Target, a DUF7455 domain-containing protein from Arcanobacterium: MNEKHEEFLESSNQDTYKLTTLDRCDACGAQAYVRAQMPFGVLLFCAHHAKKYQEKISQLATSVLDETYRIQA

Starting antibody Fv: VH: EVQLVQSGAEVKKPGESLRISCKGSGYTFRIPLIEWVRQMPGKGLEWMGDILVGFSLSTYSPSFQGHVTISADKSISTAYLQWSSLKASDTAMYYCARDASLENFGFDYWGQGTLVTVSS VL: DIVMTQTPLSLPVTPGEPASISCKSSQSLQDDYGNLNALTWYLQKPGQSPQLLIYWASNRASGVPDRFSGSGSGTDFTLKISRVEAEDVGVYYCQNGVDELDTFGQGTKLEIK

A model of the two together, with the target as the first chain:
């Protein structure tokens, strides 16, 4: 009997963030912390513009990845 | 060099429709968030609304919601401001501006303005 | 809506003297993450389009002379000109950038006495 059980790590619960410094806000070019899947495409927002446009994101996005917790002081 | 070039002055009558334009040129817009600002004769600046051009995602000031339409054509880097029925109170200078860039935050490039005169 | 209130509305100055313009907002302009204030200053010279002076309350835009400085946080902001020059005449505007409504103050007209 030579089977080994490998434990799979849930990527959503690790310290590895999905958004990086290469992901830029579509409104201003700053580092993005929010990714919104819109009917017409994907939008990336910095924390400022994600807050600024939160009503439109809420109304239009089919899914939202929000990593703004990373900025908490 | 980034430039915003607006369409020419307009003289209209109440009830007429109008569309004015704001075309970006010089450098490729990376993320064109275009703002519209009204300045009535002798008055201050009033924010009207904006559009994220690449996605036609518009936001309006409550004062202008339903009175104007902000739209864009990304293939020619142009934003539009449109009235379906002008009023005499729409007589004003209208500016477009680019919002935000990596170098600056705020309206860093402004068009030359489009004067709209609405009179009978 | 966030109301932006400027004082004074008219500011006559002698060339070479300092000038100070106040902008107060009805709500805090500090972003949710605690370290930046979304307050912008513009100058509109006579017959010209507005031009960006200061963003994020205190950062000078490219090409703006160092005699212009911005300060303040929360609801209280100040634009200072250390030594006014003739080319500084015009109307100064503050602007809210914290929410989706980018409202302006009423403007402060700076004139040479």
């Amino acid at each position: 009997m030579n089977e080994k059980h490998e434990e799979f790590l849930e990527s959503s619960n690790q310290d590895t963030y999905k958004l990086t410094t290469l992901d830029r806000c579509d409104a201003c070019g700053a580092q993005a912390y929010v990714r919104a899947q819109m009917p017409f495409g994907v939008l990336l927002f910095c924390a400022h513009h994600a807050k600024k446009y939160q009503e439109k994101i809420s109304q239009l996005a089919t899914s939202v990845l929000d990593e703004t917790y990373r900025i908490q002081a | 060099e980034v430039q915003l070039v607006q369409s020419g002055a307009e003289v209209k009558k109440p009830g007429e429709s109008l569309r004015i334009s704001c075309k970006g040129s010089g450098y490729t817009f990376r993320i064109p968030l275009i703002e519209w600002v009204r300045q009535m004769p002798g008055k201050g600046l009033e924010w009207m609304g904006d559009i994220l051009v690449g996605f036609s995602l518009s936001t309006y000031s409550p004062s202008f919601q339903g009175h104007v339409t902000i739209s864009a054509d990304k293939s020619i880097s142009t934003a539009y401001l449109q009235w379906s029925s002008l009023k005499a109170s729409d007589t004003a200078m209208y500016y477009c501006a680019r919002d935000a860039s990596l170098e600056n935050f705020g309206f860093d490039y402004w068009g030359q303005g489009t004067l709209v005169t609405v009179s009978s | 809506d966030i109301v932006m209130t400027q004082t004074p509305l008219s500011l006559p100055v002698t060339p070479g003297e300092p000038a100070s313009i106040s902008c107060k907002s009805s709500q805090s302009l500090q972003d949710d993450y605690g370290n930046l204030n979304a307050l912008t200053w513009y100058l509109q010279k006579p017959g010209q389009s507005p031009q960006l002076l200061i963003y994020w309350a205190s950062n000078r835009a490219s090409g703006v002379p160092d005699r212009f400085s911005g300060s303040g946080s929360g609801t209280d902001f100040t634009l200072k000109i250390s030594r006014v020059e003739a080319e500084d005449v015009g109307v100064y505007y503050c602007q809210n950038g914290v929410d989706e409504l980018d409202t302006f103050g009423q403007g402060t007209k700076l004139e040479i006495k």

The site spans the target's C25–A30 loop, a hydrophobic patch around F40, L43 and F45, a helical face bearing H48, K51, K52, Y53 and K56, and T68 and I71 near the C-terminus. Binder residues are prefixed H: (heavy chain) or L: (light chain) and numbered sequentially along each chain; unprefixed residues are the target's.

All structures and binding effects here are computed, not measured. Each trial modifies the reference, the best design so far.

## Trial 1

H:G54 has no steady contact, and H:L102 rests on G29. What affinity change is expected for H:G54K/H:L102G?

Prediction: An increase, making this the reference. H:K54 forms a salt bridge with D26 and a hydrogen bond to the V42 backbone, while H:G102 bonds backbone to backbone with C28. Charge pairing and a closer approach to the loop may both contribute.

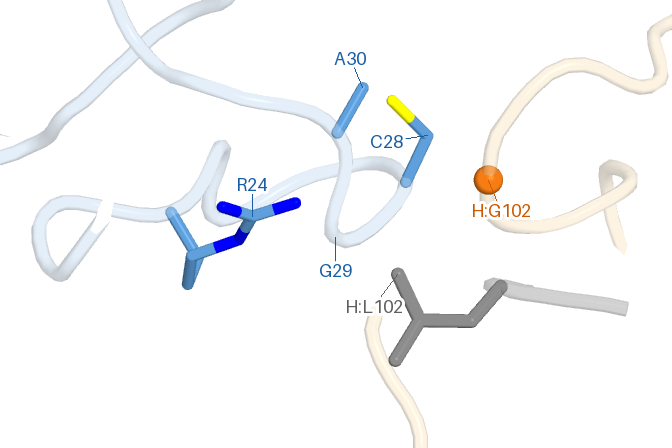
H:L102G near R24 and C28–A30, with old side chains gray, new ones orange and target residues blue. The close-ups each come from a single predicted structure, whose polar contacts are dashed; a bond that most other predictions lack is treated as absent in the text.

## Trial 2

H:L52 packs against A27, L43 and F45, while H:S101 grazes C28. Is H:L52I/H:S101D predicted to be a poorer binder than the reference?

Prediction: No, an equivalent one, so the reference stays. H:I52 lies against F45 and Y53, and H:D101 still only grazes C28. Isoleucine seems to supply comparable hydrophobic packing.

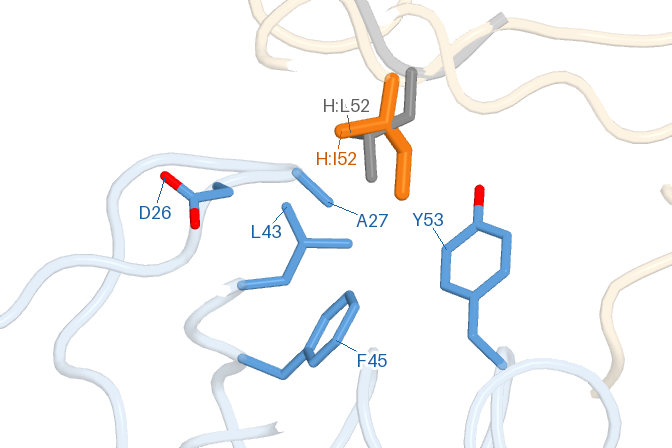
H:L52I beside A27, L43, F45 and Y53.

## Trial 3

H:D108 has no steady contact. L:E100 touches Y53 and pairs with K56 but sits near the like-charged E55, and L:D102 pairs with K52. Is H:D108H/L:E100S/L:D102Y likely to harm binding?

Prediction: No, it is likely beneficial, and all three are kept. L:S100 contacts K52, L:Y102 packs against and hydrogen-bonds to H48, and H:H108 stays out of contact. Relief from E55 repulsion and the aromatic contact may outweigh the lost salt bridges.

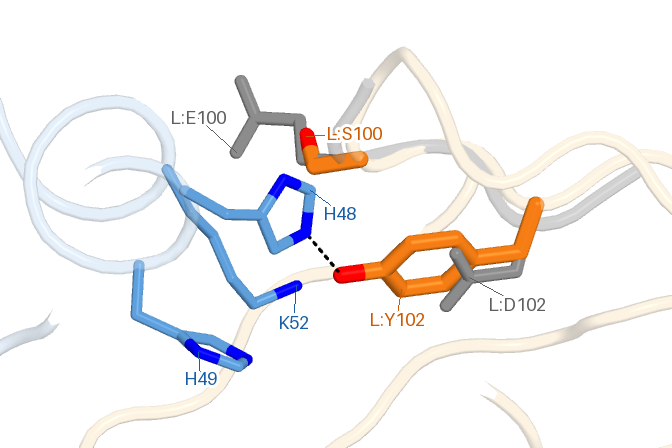
L:E100S/L:D102Y near H48, H49 and K52, with the old binder overlaid on the new pose.

## Trial 4

H:I31 lacks steady contact, H:L52 packs against A27, F45 and Y53, and L:N35 touches A73 and bonds to the Q72 backbone. Does H:I31N/H:L52S/L:N35M sacrifice predicted binding strength?

Prediction: Yes, a great deal. No reliable binding arrangement emerges, so the cause is uncertain. Serine probably cannot replace leucine's packing, and methionine lacks asparagine's hydrogen-bonding amide.

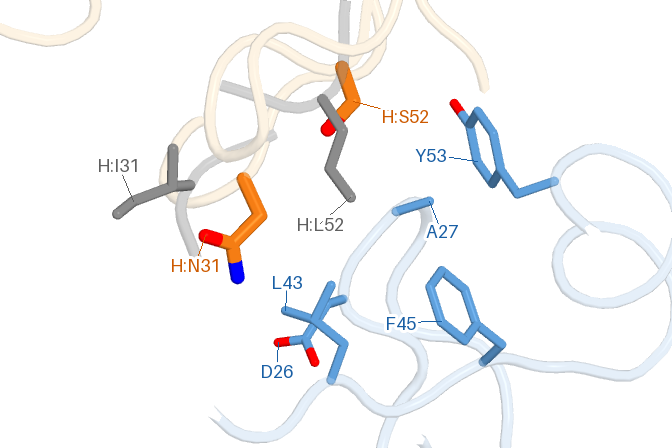
H:I31N/H:L52S with D26, A27, L43, F45 and Y53.

## Trial 5

H:D50 forms a salt bridge with K52, L:Y102 engages H48, and H:I31 has no steady partner. Is modelled binding diminished in H:I31F/H:D50R/L:Y102N?

Prediction: Yes, greatly. The complex cannot be modelled with confidence. Arginine facing K52 would turn attraction into repulsion, though the lost tyrosine or added phenylalanine could also matter.

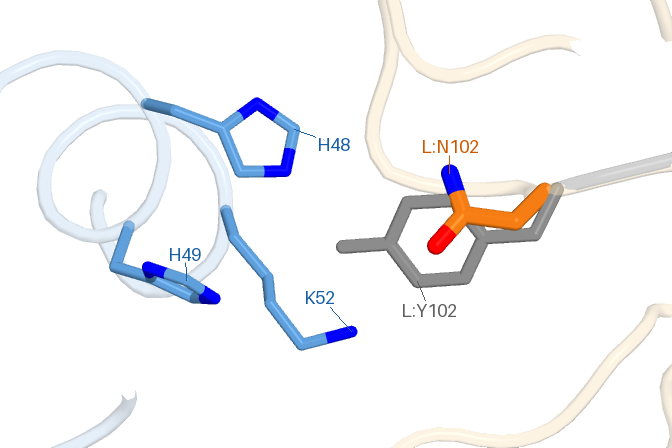
L:Y102N near H48, H49 and K52, with the variant overlaid on the earlier pose.

## Trial 6

H:S101 brushes C28 and G29, and L:N37 makes no steady contact. What affinity change is expected for H:S101D/L:N37D?

Prediction: An increase, and both are carried forward. H:D101 only brushes C28 and L:D37 has no steady partner, so the contacts do not explain the gain.

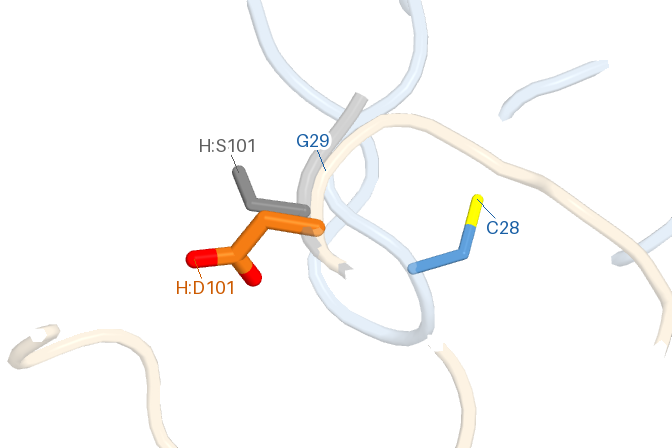
H:S101D beside C28 and G29.

## Trial 7

H:R30 touches C28 and hydrogen-bonds to the A27 backbone, while H:L57 lies against F40 and K56. Is H:R30I/H:L57Y predicted to be a poorer binder?

Prediction: Yes, a much poorer one. H:I30 merely skims the loop, and H:Y57 contacts Y53 and K56 but leaves F40. Losing either the hydrogen bond or the F40 packing could be responsible.

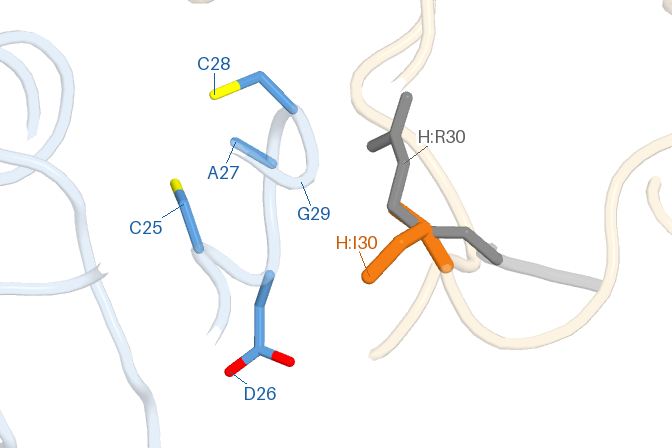
H:R30I along the C25–G29 loop.

## Trial 8

H:L52 packs against A27, F45 and Y53, H:N104 touches C28, A30 and C46, and L:D32 pairs with K51. Is H:L52W/H:N104L/L:D32H likely to harm binding?

Prediction: Yes, it is likely very harmful. H:W52 adds contacts with D26 and L43, but H:L104 disengages and L:H32 gives up K51 for I71. The H:K54–D26 salt bridge also disappears, perhaps displaced by the bulky tryptophan.

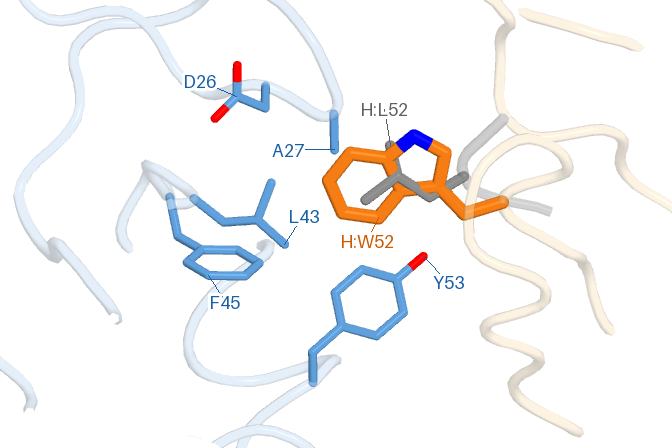
H:L52W among D26, A27, L43, F45 and Y53.

## Trial 9

H:F55 covers F40, G41 and L43, and L:S100 grazes K52. Does H:F55N/L:S100E sacrifice predicted binding strength?

Prediction: Yes, strength is lost. H:N55 still reaches F40 and L43, but a polar amide probably suits this hydrophobic patch poorly. L:E100 gains no salt bridge and may share the blame.

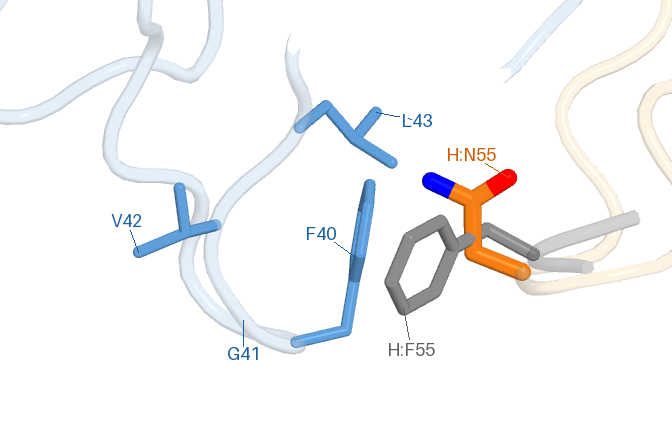
H:F55N against the F40–L43 stretch.

## Trial 10

H:S58 lightly touches K56, and L:D99 has no steady contact. Is modelled binding diminished in H:S58P/L:D99P?

Prediction: No, it is about the same, and the reference stays. H:P58 leaves the target, while L:P99 packs against H48, K51 and K52. Losses elsewhere, at F45 and T68, may offset that gain.

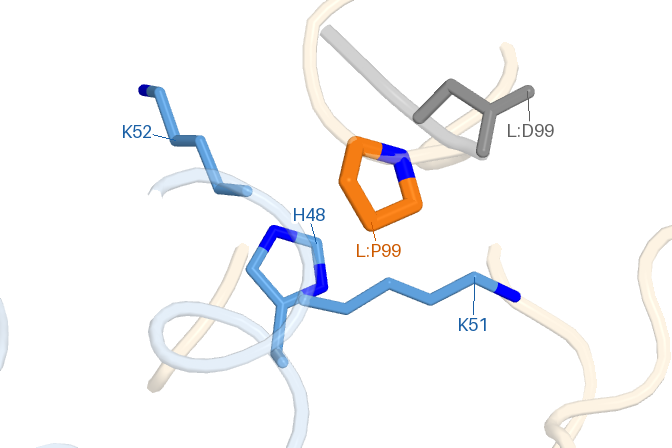
L:D99P beside H48, K51 and K52.

## Trial 11

H:F55 covers F40, G41 and L43, H:D99 touches C28, and H:N104 meets C28, A30 and C46. What affinity change is expected for H:F55L/H:D99Y/H:N104T?

Prediction: None to speak of, so none is kept. H:L55 retains F40 and L43, and H:Y99 touches C28 and H49. H:T104 disengages and the H:G102–C28 bond is lost, suggesting these contacts are dispensable or compensated here.

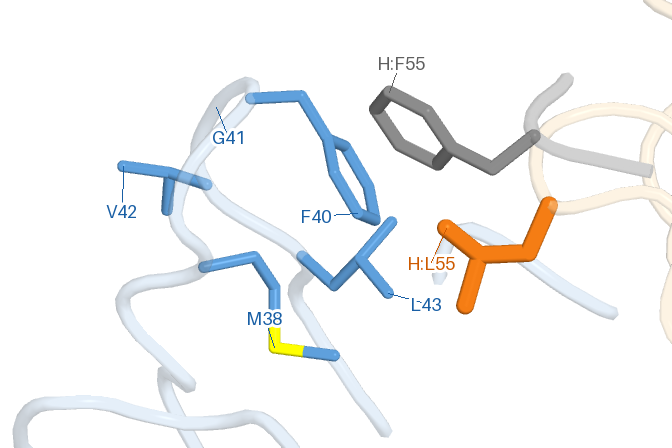
H:F55L near M38 and F40–L43.

## Trial 12

H:L52 packs against A27, F45 and Y53, H:L57 meets F40 and K56, and H:G102 bonds to the C28 backbone. Is H:L52I/H:L57V/H:G102H predicted to be a poorer binder?

Prediction: Yes, far poorer. The binder shifts, breaking the H:D50–K52 and H:K54–D26 salt bridges. H:I52 loses contact, H:V57 touches F40 and L60, and H:H102 still bonds to C28. Since H:L52I was tolerated in trial 2, the shorter valine or larger histidine is the likelier cause.

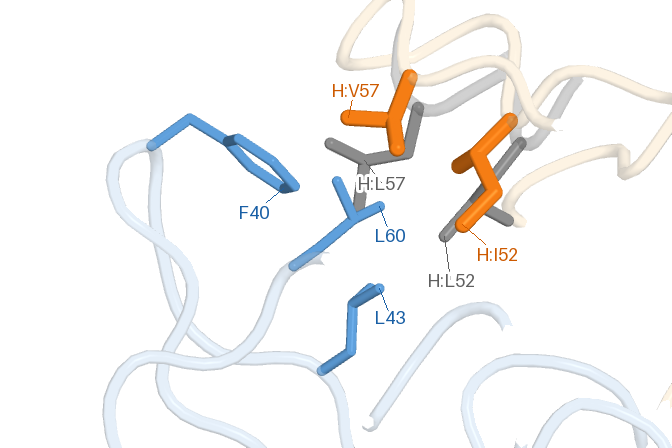
H:L52I/H:L57V near F40, L43 and L60, with the old binder overlaid on the new pose.

## Trial 13

H:L57 rests on F40 and K56, H:S58 grazes K56, and L:S100 grazes K52. Is H:L57R/H:S58Y/L:S100G likely to harm binding?

Prediction: Yes, severely. No dependable pose is found. Arginine between the nonpolar F40 and the positive K56 is a plausible culprit, but its effect is not isolated.

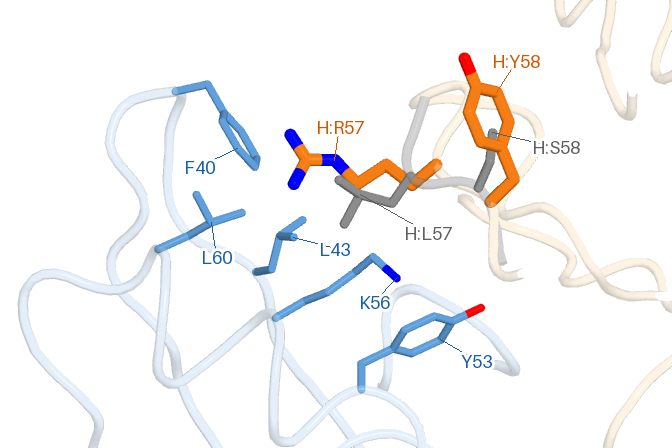
H:L57R/H:S58Y with F40, L43, Y53, K56 and L60.

## Trial 14

H:P32 and L:V98 have no steady contacts, and L:G97 brushes H48. Does H:P32R/L:G97E/L:V98L sacrifice predicted binding strength?

Prediction: No, strength improves, and this becomes the reference. H:R32 lies along D26–G29 and hydrogen-bonds to the C25 backbone. L:E97 only brushes H48, and L:L98 brushes H48 and K51. Arginine's long reach is the most visible explanation, though the light-chain substitutions may contribute.

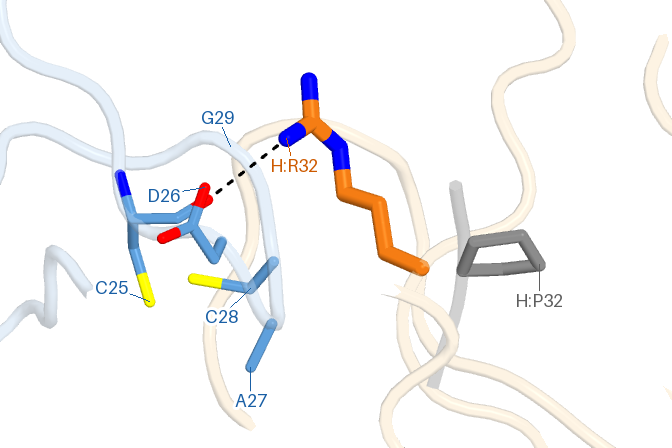
H:P32R along the C25–G29 loop.

## Trial 15

H:L33 packs against A27 and K52, H:S58 grazes K56, and H:D99 touches C28. Is modelled binding diminished in H:L33S/H:S58A/H:D99Y?

Prediction: Yes, it is diminished despite new hydrogen bonds from H:S33 to A27, the H:A58 backbone to K56, and H:Y99 to H49. These may not repay the loss of leucine's packing on K52, the L:W56–H48 contact and the L:S100–K52 bond.

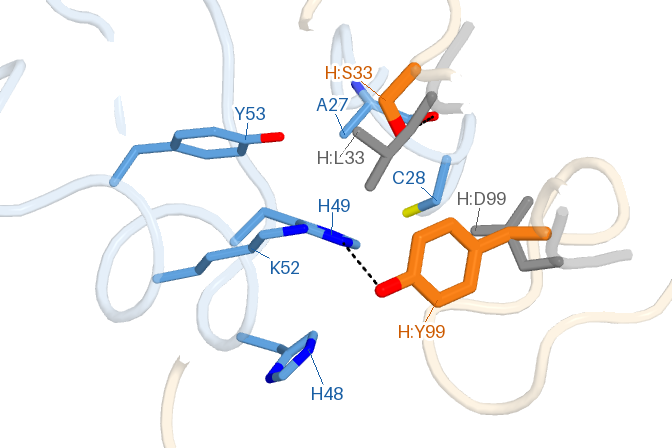
H:L33S/H:D99Y near A27, C28, H48, H49, K52 and Y53.

## Trial 16

H:F55 covers F40, G41 and L43, H:S58 grazes K56, and L:L36 has no steady contact. What affinity change is expected for H:F55L/H:S58A/L:L36K?

Prediction: Essentially none, and the reference stays. H:L55 packs against M38, G41 and L43, the H:A58 backbone bonds to K56, and L:K36 remains out of contact. As in trial 11, leucine seems an adequate substitute for phenylalanine.

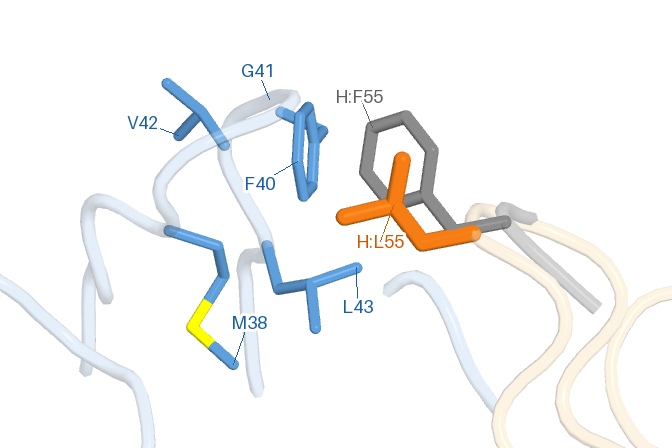
H:F55L beside M38 and F40–L43.

## What the target wants

The best design, from trial 14, combines H:P32R/H:G54K/H:S101D/H:L102G/H:D108H with L:N37D/L:G97E/L:V98L/L:E100S/L:D102Y. It is predicted to bind far better than the starting antibody, with a confidently modelled interface.

Final sequence: VH: EVQLVQSGAEVKKPGESLRISCKGSGYTFRIRLIEWVRQMPGKGLEWMGDILVKFSLSTYSPSFQGHVTISADKSISTAYLQWSSLKASDTAMYYCARDADGENFGFHYWGQGTLVTVSS VL: DIVMTQTPLSLPVTPGEPASISCKSSQSLQDDYGNLDALTWYLQKPGQSPQLLIYWASNRASGVPDRFSGSGSGTDFTLKISRVEAEDVGVYYCQNELDSLYTFGQGTKLEIK

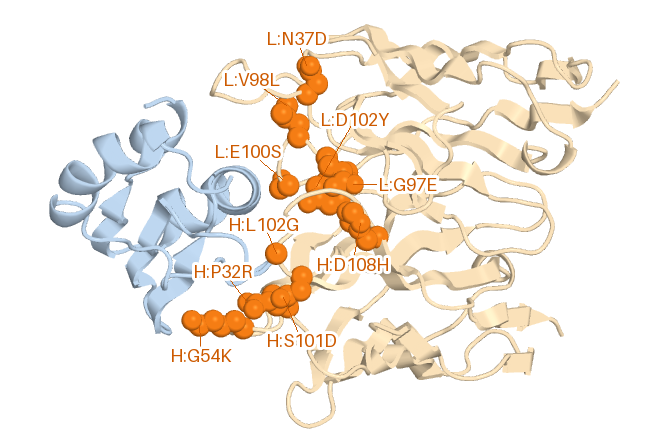
The final complex, with the target pale blue, the binder pale orange and side chains that differ from the start shown as orange spheres.

Because the substitutions came in groups, preferences at single positions are inferences. At the C25–G29 loop, the predictions favor long basic side chains, H:R32 reaching the backbone and H:K54 pairing with D26, along with a small H:G102. The hydrophobic patch suits leucine or possibly isoleucine at H:52, phenylalanine or leucine at H:55, and leucine at H:57.

On the helical face, the predictions favor keeping H:L33 against K52 and the acids H:D50 and L:D32 opposite K52 and K51, with neutral L:S100 and L:Y102 nearby. H:F105 and L:W56 cover H48, and L:Y33 reaches T68 and I71, though none of these three was varied.

The predictions argue against polar residues on the hydrophobic patch, tryptophan at H:52, arginine facing K52 or K56, and losing H:R30 or H:L57. Extra contacts alone do not improve predicted binding when established packing or salt bridges are given up.